The target is an anti-anti-sigma factor from Streptomyces.

Target sequence: MLGQTLLVTLQGELQDAVAGQLQDDIVSRIAAGPVTGVVIDITGVDIVDSYLGRVLAEIASSARLMAARTVLAGMRPAVAITLAELGLTLPGLRTALDVGRALALLSHSPPTGSPPHPGRAHHADLC

Starting minibinder sequence: SEKEIKERLKEIIKKYSAGDIFIKFKKNGKSYAFYMIIEAEDDDVEEIILLSTAFNSFIKSLLQ

Structure prediction before any mutation:
């Protein structure tokens, strides 16, 4: 019943191939372990195109299916505007000002139901 | 100075032993596309924050 958190830190402008690899890497890591939280730090990202936006949504969706919560840290106003203009909704994706606040959000369990998990009593599972 | 980038990344990563770390680094002429995935236990929060901060500072310095 160990909880793990993935910290994903993005910098620069991710080309489609790199963004696709990012998605594969994250989803594989969530599937391989008891991951309870994902923090995606986009403080270093100025521009989100439609491909990266969809990749982020797919990551959040996949994490939720595997009982993991995703927090997007460091979303700049310009990025938020771009996502809204692309019509991308990020259901189940929380946002935080920075990585520290994102990690604090994961430490305070949301009222959303985690998948039933026999023997869930360890502190790490409350993220 | 690709070698210098790799050496500094190795030093940053070596400071943290919180689990598996995947790093993808790609240089496209004038810009760097980079992401890092850190698998960490919940008692490694401070190390995770320090690593993210060190990584962001390092990449930002390359972009200036």
């Amino acid at each position: 019943m160990l909880g793990q958190t993935l910290l994903v830190t993005l910098q620069g402008e991710l080309q489609d191939a790199v963004a696709g690899q990012l998605q594969d890497d994250i989803v594989s890591r969530i599937a391989a372990g008891p991951v309870t939280g994902v923090v995606i730090d986009i403080t270093g990202v100025d521009i989100v195109d439609s491909y990266l936006g969809r990749v982020l949504a797919e990551i959040a969706s996949s994490a939720r299916l595997m009982a993991a919560r995703t927090v997007l840290a460091g979303m700049r106003p310009a990025v938020a505007i771009t996502l809204a203009e692309l019509g991308l909704t990020l259901p189940g994706l929380r946002t935080a000002l920075d990585v520290g606040r994102a990690l604090a959000l994961l430490s305070h369990s949301p009222p959303t139901g985690s998948p039933p998990h026999p023997g869930r009593a360890h502190h790490a599972d409350l993220c | 100075s690709e070698k210098e980038i790799k050496e500094r990344l190795k030093e940053i990563i070596k400071k943290y032993s919180a689990g598996d770390i995947f790093i993808k680094f790609k240089k496209n002429g004038k810009s760097y596309a980079f992401y890092m995935i850190i698998e960490a236990e919940d008692d490694d929060v401070e190390e995770i924050i320090l690593l993210s901060t060190a990584f962001n500072s390092f990449i930002k310095s390359l972009l200036q």

All structures and binding effects described here are computed rather than measured, and experiments might show otherwise.

The first variant, p.Asn28Arg, replaces an asparagine in the binder's first strand that hydrogen-bonds to target Gln15. It is predicted to be neutral, so the starting design remains the current lead. Arginine still touches Gln15 but loses the hydrogen bond, suggesting that this bond contributes little.

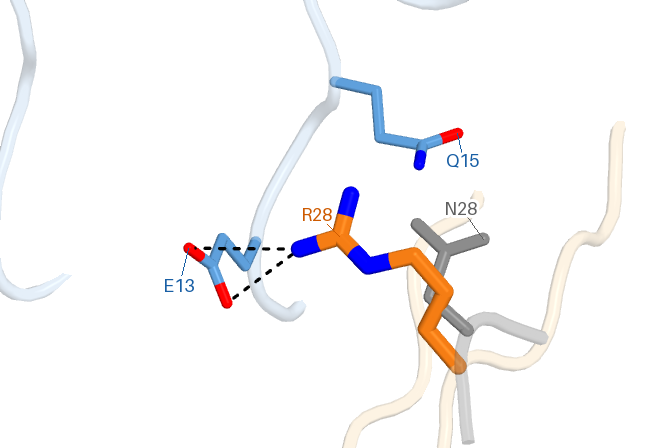
Replacement p.Asn28Arg, with the old side chain in gray, the new one in orange, and target Glu13 and Gln15 in blue. These views use one predicted model apiece and draw its polar contacts as dashes; the text follows the consensus of the predictions, so the two can differ.

With p.Asn28His, the same partner of target Gln15 becomes histidine. Predicted affinity is essentially unchanged, and asparagine stays. Histidine preserves both the contact and the hydrogen bond, apparently adding nothing new.

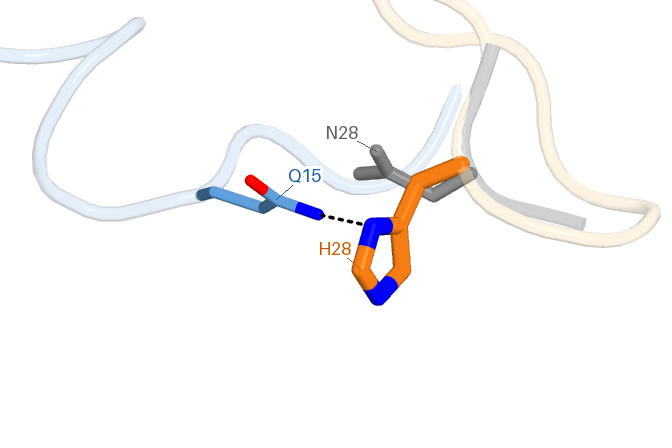
Replacement p.Asn28His beside target Gln15.

In the binder's second helix, p.Ser52Asn alters a serine hydrogen-bonded to target Asp41. The modelled interface improves, and this variant becomes the current lead. Asparagine keeps that bond, adds another to target Thr9 and rests against Leu7. Its longer amide side chain probably bridges polar groups that serine cannot span.

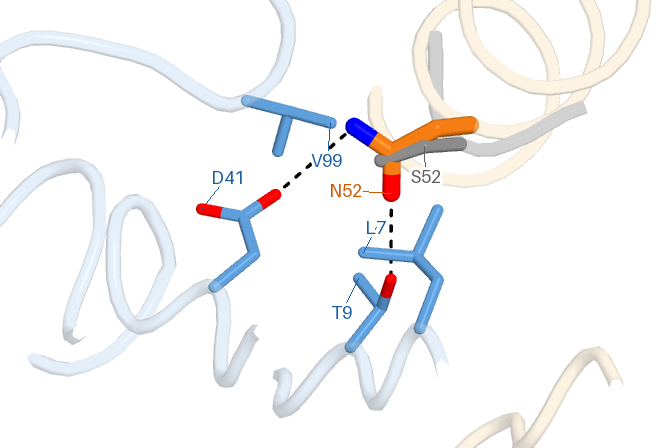
Replacement p.Ser52Asn among target Leu7, Thr9, Asp41 and Val99.

Replacement p.Ala33Val enlarges a residue of the binder's second strand that touches target Leu14. The predicted effect is negative, and alanine is retained. Valine also reaches target Leu10 and Leu22, but the binder shifts and its Phe34 loses a backbone hydrogen bond to target Gln11. The added bulk may pry the paired strands apart.

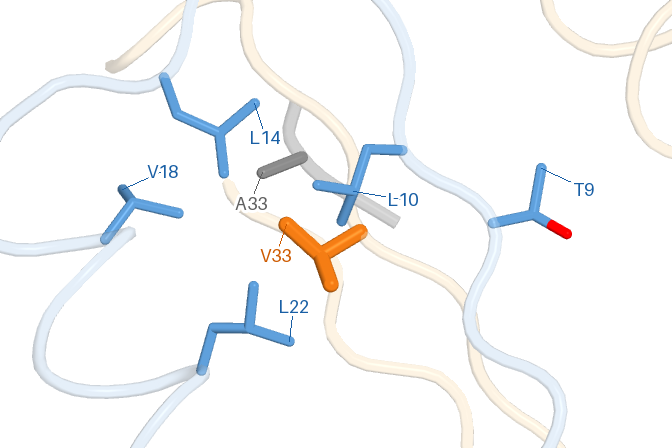
Replacement p.Ala33Val near target Leu10, Leu14 and Leu22, with the old binder superimposed on the new pose.

Farther along that strand, p.Ala40Phe replaces an alanine that touches target Thr5 and pairs with its backbone. Predicted affinity is higher, and the replacement is carried forward. The ring preserves those contacts while reaching target Leu7 and Leu103, probably covering hydrophobic surface beyond the reach of a methyl group.

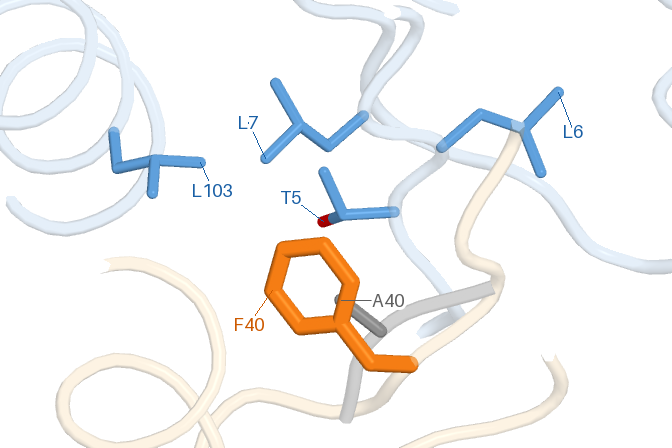
Replacement p.Ala40Phe with target Thr5, Leu6, Leu7 and Leu103.

Variant p.Phe34Tyr adds a hydroxyl to the second-strand residue whose backbone pairs with target Gln11. It is expected to hurt and is set aside. Tyrosine keeps the pairing and also lies against Gln11, so the contacts do not explain the decline.

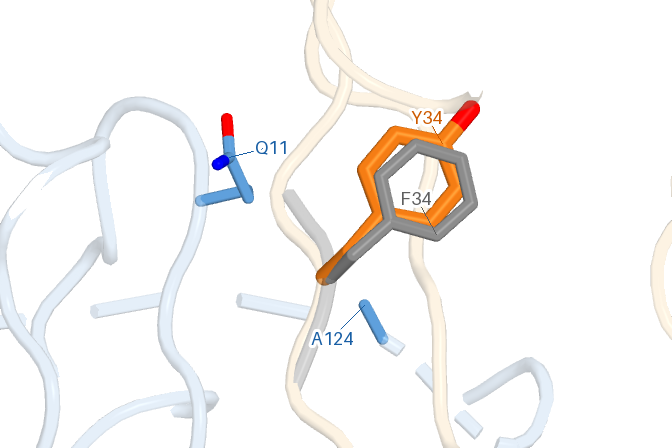
Replacement p.Phe34Tyr near target Gln11 and Ala124.

In the binder's first strand, p.Phe22His exchanges a ring lying against target Asp25 and Arg29. The predicted effect is neutral, leaving the current lead in place. Histidine touches and hydrogen-bonds to Arg29, while binder Lys24 loses its salt bridge to target Asp25. The gains and losses may cancel.

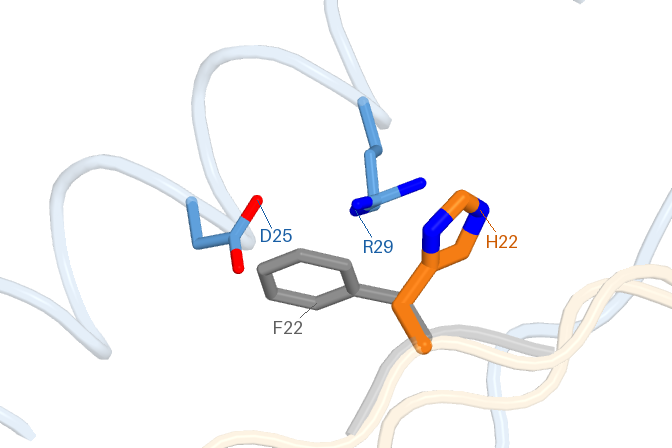
Replacement p.Phe22His beside target Asp25 and Arg29.

Replacement p.Asp42Pro falls in a binder loop, where aspartate only grazes target Leu2. The modelled interface neither improves nor deteriorates, and aspartate stays. Proline just brushes target Gly3, consistent with a peripheral position of little influence.

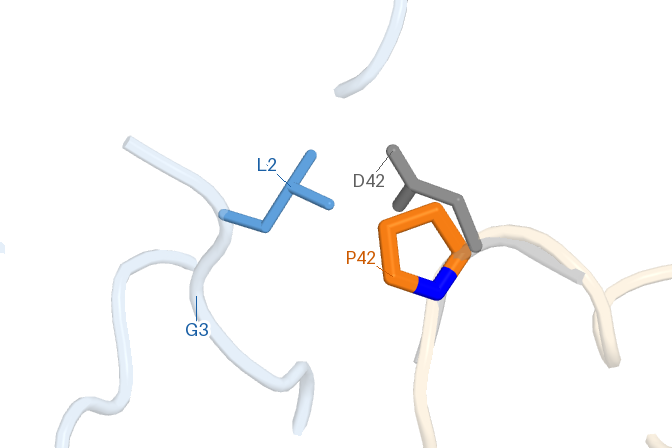
Replacement p.Asp42Pro near target Leu2 and Gly3.

Variant p.Ile37Thr changes a second-strand isoleucine nestled against target Val8, Asp25 and Arg29. Predicted affinity is much lower, and the variant is dropped. Threonine contacts target Leu6 instead, and binder Phe40 loses contact with target Leu7. A smaller, polar side chain probably fills this space between the target's strand and helix poorly.

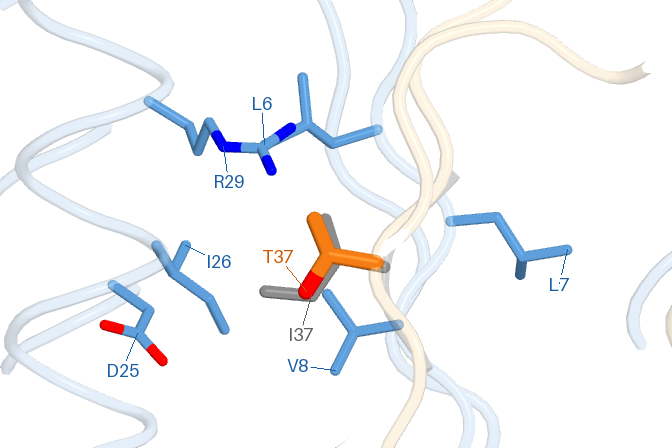
Replacement p.Ile37Thr among target Leu6, Val8, Asp25, Ile26 and Arg29.

Next door, p.Met36Arg replaces a methionine that lies against target Thr9 and pairs with its backbone. The change is predicted to be strongly deleterious and is not kept. The backbone bond survives, but the side-chain contact disappears, as does that between binder Ile38 and target Leu7. A charged group may be difficult to accommodate here.

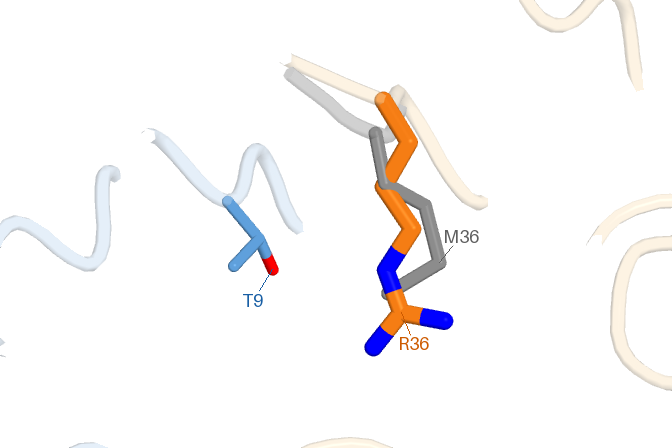
Replacement p.Met36Arg beside target Thr9.

With p.Phe40Leu, an aliphatic side chain replaces the second-strand ring that touches target Thr5, Leu7 and Leu103. The modelled interface deteriorates, so phenylalanine remains. Leucine keeps only the Thr5 contacts, much as alanine did, suggesting that this position needs reach as well as hydrophobicity.

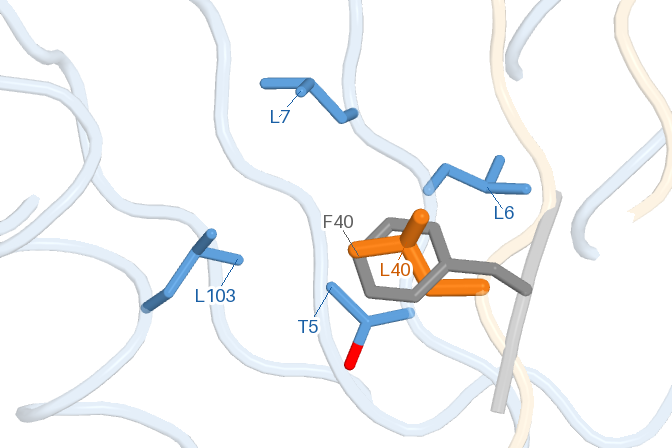
Replacement p.Phe40Leu with target Thr5, Leu6, Leu7 and Leu103.

Variant p.Phe22Tyr returns to the first-strand ring beside target Asp25 and Arg29. Predicted affinity is about the same, and the current lead stands. Like histidine, tyrosine maintains contact with Arg29, which suggests that different flat rings can serve here.

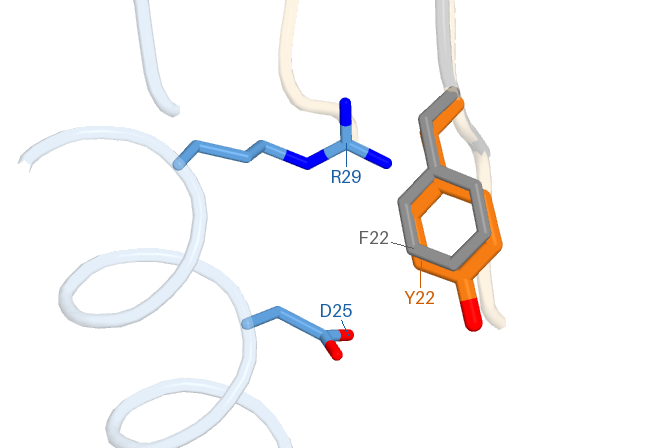
Replacement p.Phe22Tyr beside target Asp25 and Arg29.

In the binder's second helix, p.Ile48Ala shortens a side chain that contacts target Leu7. This is predicted to be beneficial, and the variant becomes the current lead. Alanine scarcely reaches Leu7, binder Phe40 loses target Leu103, and binder Lys24 loses its salt bridge. However, the binder's first helix now meets the target's C-terminal strand, with binder Leu9 and Lys10 against target Leu126 and binder Ile13 against target Ala124. Removing bulk may let the binder settle differently, an indirect effect that the local contacts do not explain.

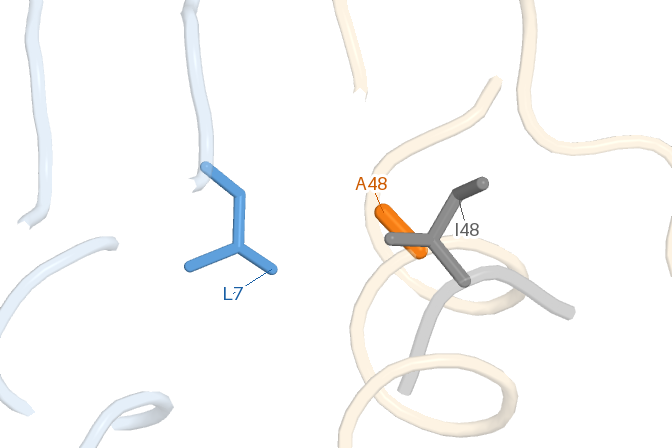
Replacement p.Ile48Ala beside target Leu7.

Replacement p.Ile38Val trims a second-strand residue that meets target Leu7 through both backbone and side chain. The predicted effect is strongly negative, and isoleucine is retained. Valine keeps only the backbone bond, and the first helix loses its new contacts. Isoleucine's extra carbon appears important for a close fit against Leu7.

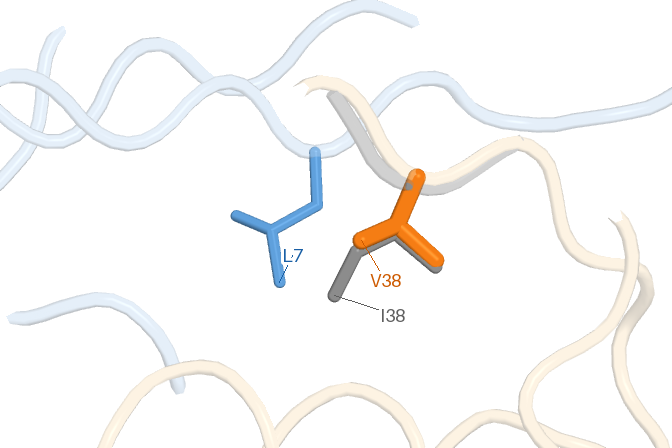
Replacement p.Ile38Val beside target Leu7.

Near the end of the binder's second helix, p.Leu63Arg replaces a leucine in marginal contact with target Gln11 and Gly12. It is predicted to be neutral and is not adopted. Arginine hydrogen-bonds to Gln11 and forms a salt bridge with target Asp46, but competition from water may leave little net gain at this edge.

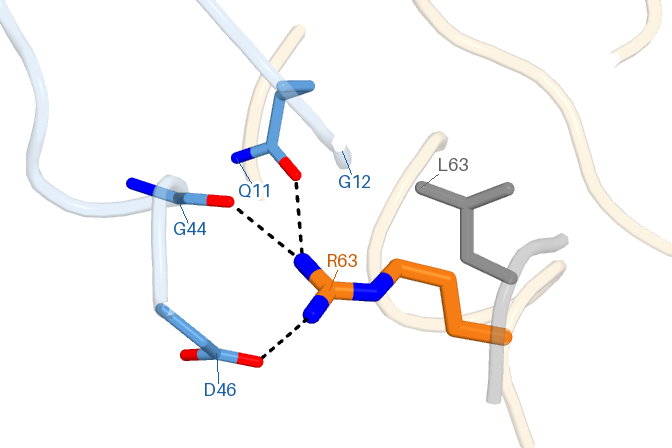
Replacement p.Leu63Arg near target Gln11, Gly12, Gly44 and Asp46.

Variant p.Ala18Ser alters a binder loop residue with no persistent target contact. Predicted affinity is lower, so alanine stays. Serine makes no lasting contact either, yet first-helix contacts with target Ala124 and Leu126 are lost. An altered loop conformation could be responsible.

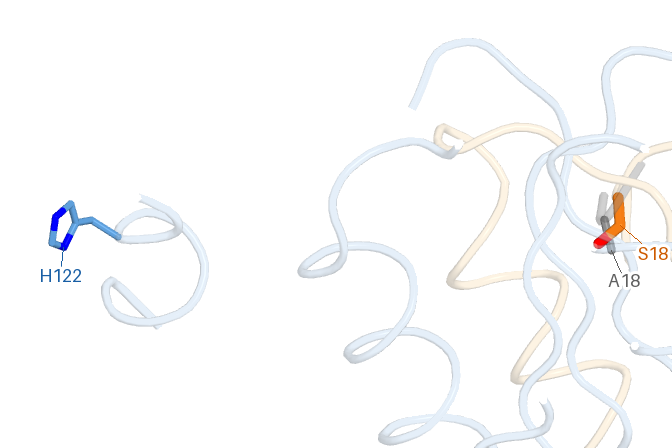
Replacement p.Ala18Ser with target His122.

Replacement p.Phe22Asn puts an amide in place of the first-strand ring, which in the current lead touches target Asp25 and Asp125. The modelled interface deteriorates, and the variant is discarded. Asparagine only skims target Asp25 and Arg29, and first-helix contacts are again lost. Since histidine and tyrosine are tolerated in an earlier lead, a ring's broad surface is probably what matters.

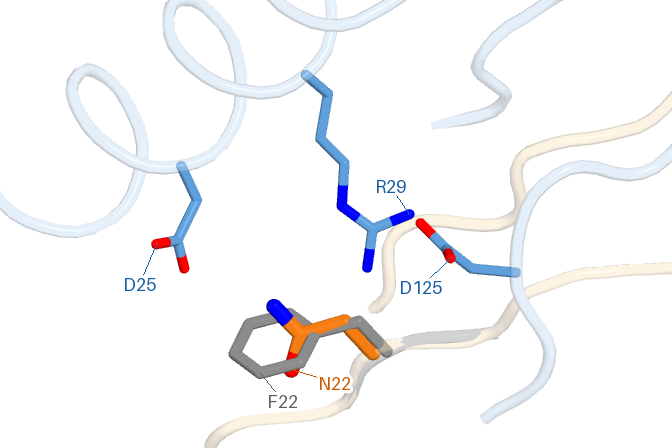
Replacement p.Phe22Asn among target Asp25, Arg29 and Asp125.

With p.Met36Tyr, a ring replaces the second-strand methionine that rests on and pairs with target Thr9. This is expected to hurt severely, and methionine remains. Tyrosine keeps those contacts and adds a hydrogen bond to Thr9, but first-helix contacts with target Ala124 and Leu126 disappear. Taken with arginine, this suggests a site suited to a slender, nonpolar side chain.

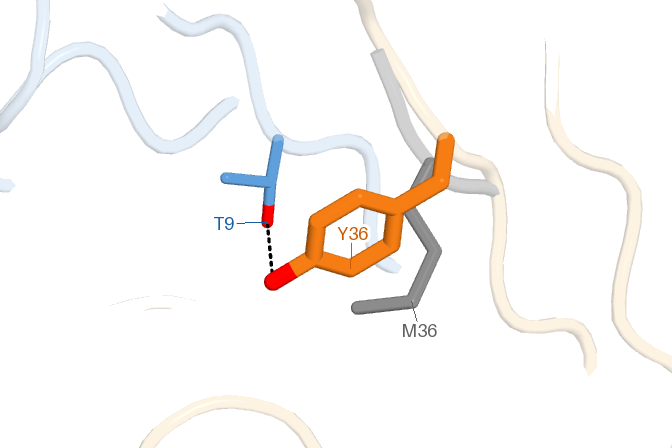
Replacement p.Met36Tyr beside target Thr9.

The best design overall combines p.Ser52Asn, p.Ala40Phe and p.Ile48Ala. Its modelled interface is greatly improved over the starting one and is predicted with confidence.

Final sequence: SEKEIKERLKEIIKKYSAGDIFIKFKKNGKSYAFYMIIEFEDDDVEEAILLNTAFNSFIKSLLQ

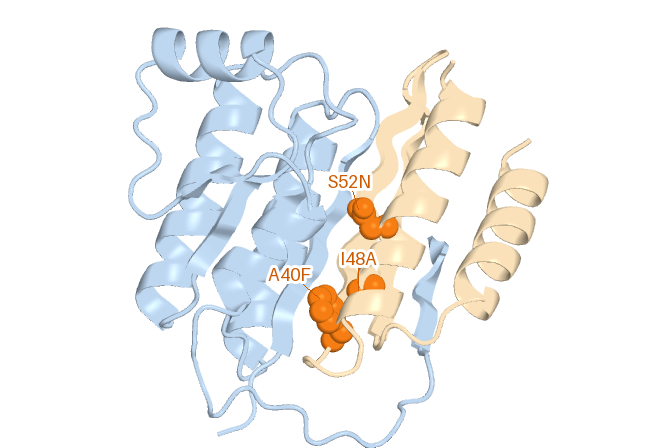
The whole final complex, with the target in pale blue, the binder in pale orange and the side chains that differ from the start as orange spheres.

Against this target, the predictions favor a binder that pairs backbones along two edges: its second strand with target Thr5 through Gln11, and its first strand with target His123 through Cys127. Closely fitted nonpolar side chains carry the second strand's contact. Binder position 36 favors methionine against target Thr9, position 37 isoleucine between target Val8 and the neighboring helix, and positions 38 and 40 isoleucine and phenylalanine against target Leu7. Elsewhere on the binder, the predictions favor a ring at 22, alanine at 18, 33 and 48, and an asparagine at 52 that links target Thr9 and Asp41.

They disfavor added bulk at binder position 33, tyrosine at 34, large polar or charged residues at 36, and smaller side chains at 37, 38 or 40. New polar contacts at the rim bring no predicted gain. Several unfavorable replacements also cost the binder's first helix its contacts with target Ala124 and Leu126, so that packing appears worth preserving even when the replacement lies elsewhere.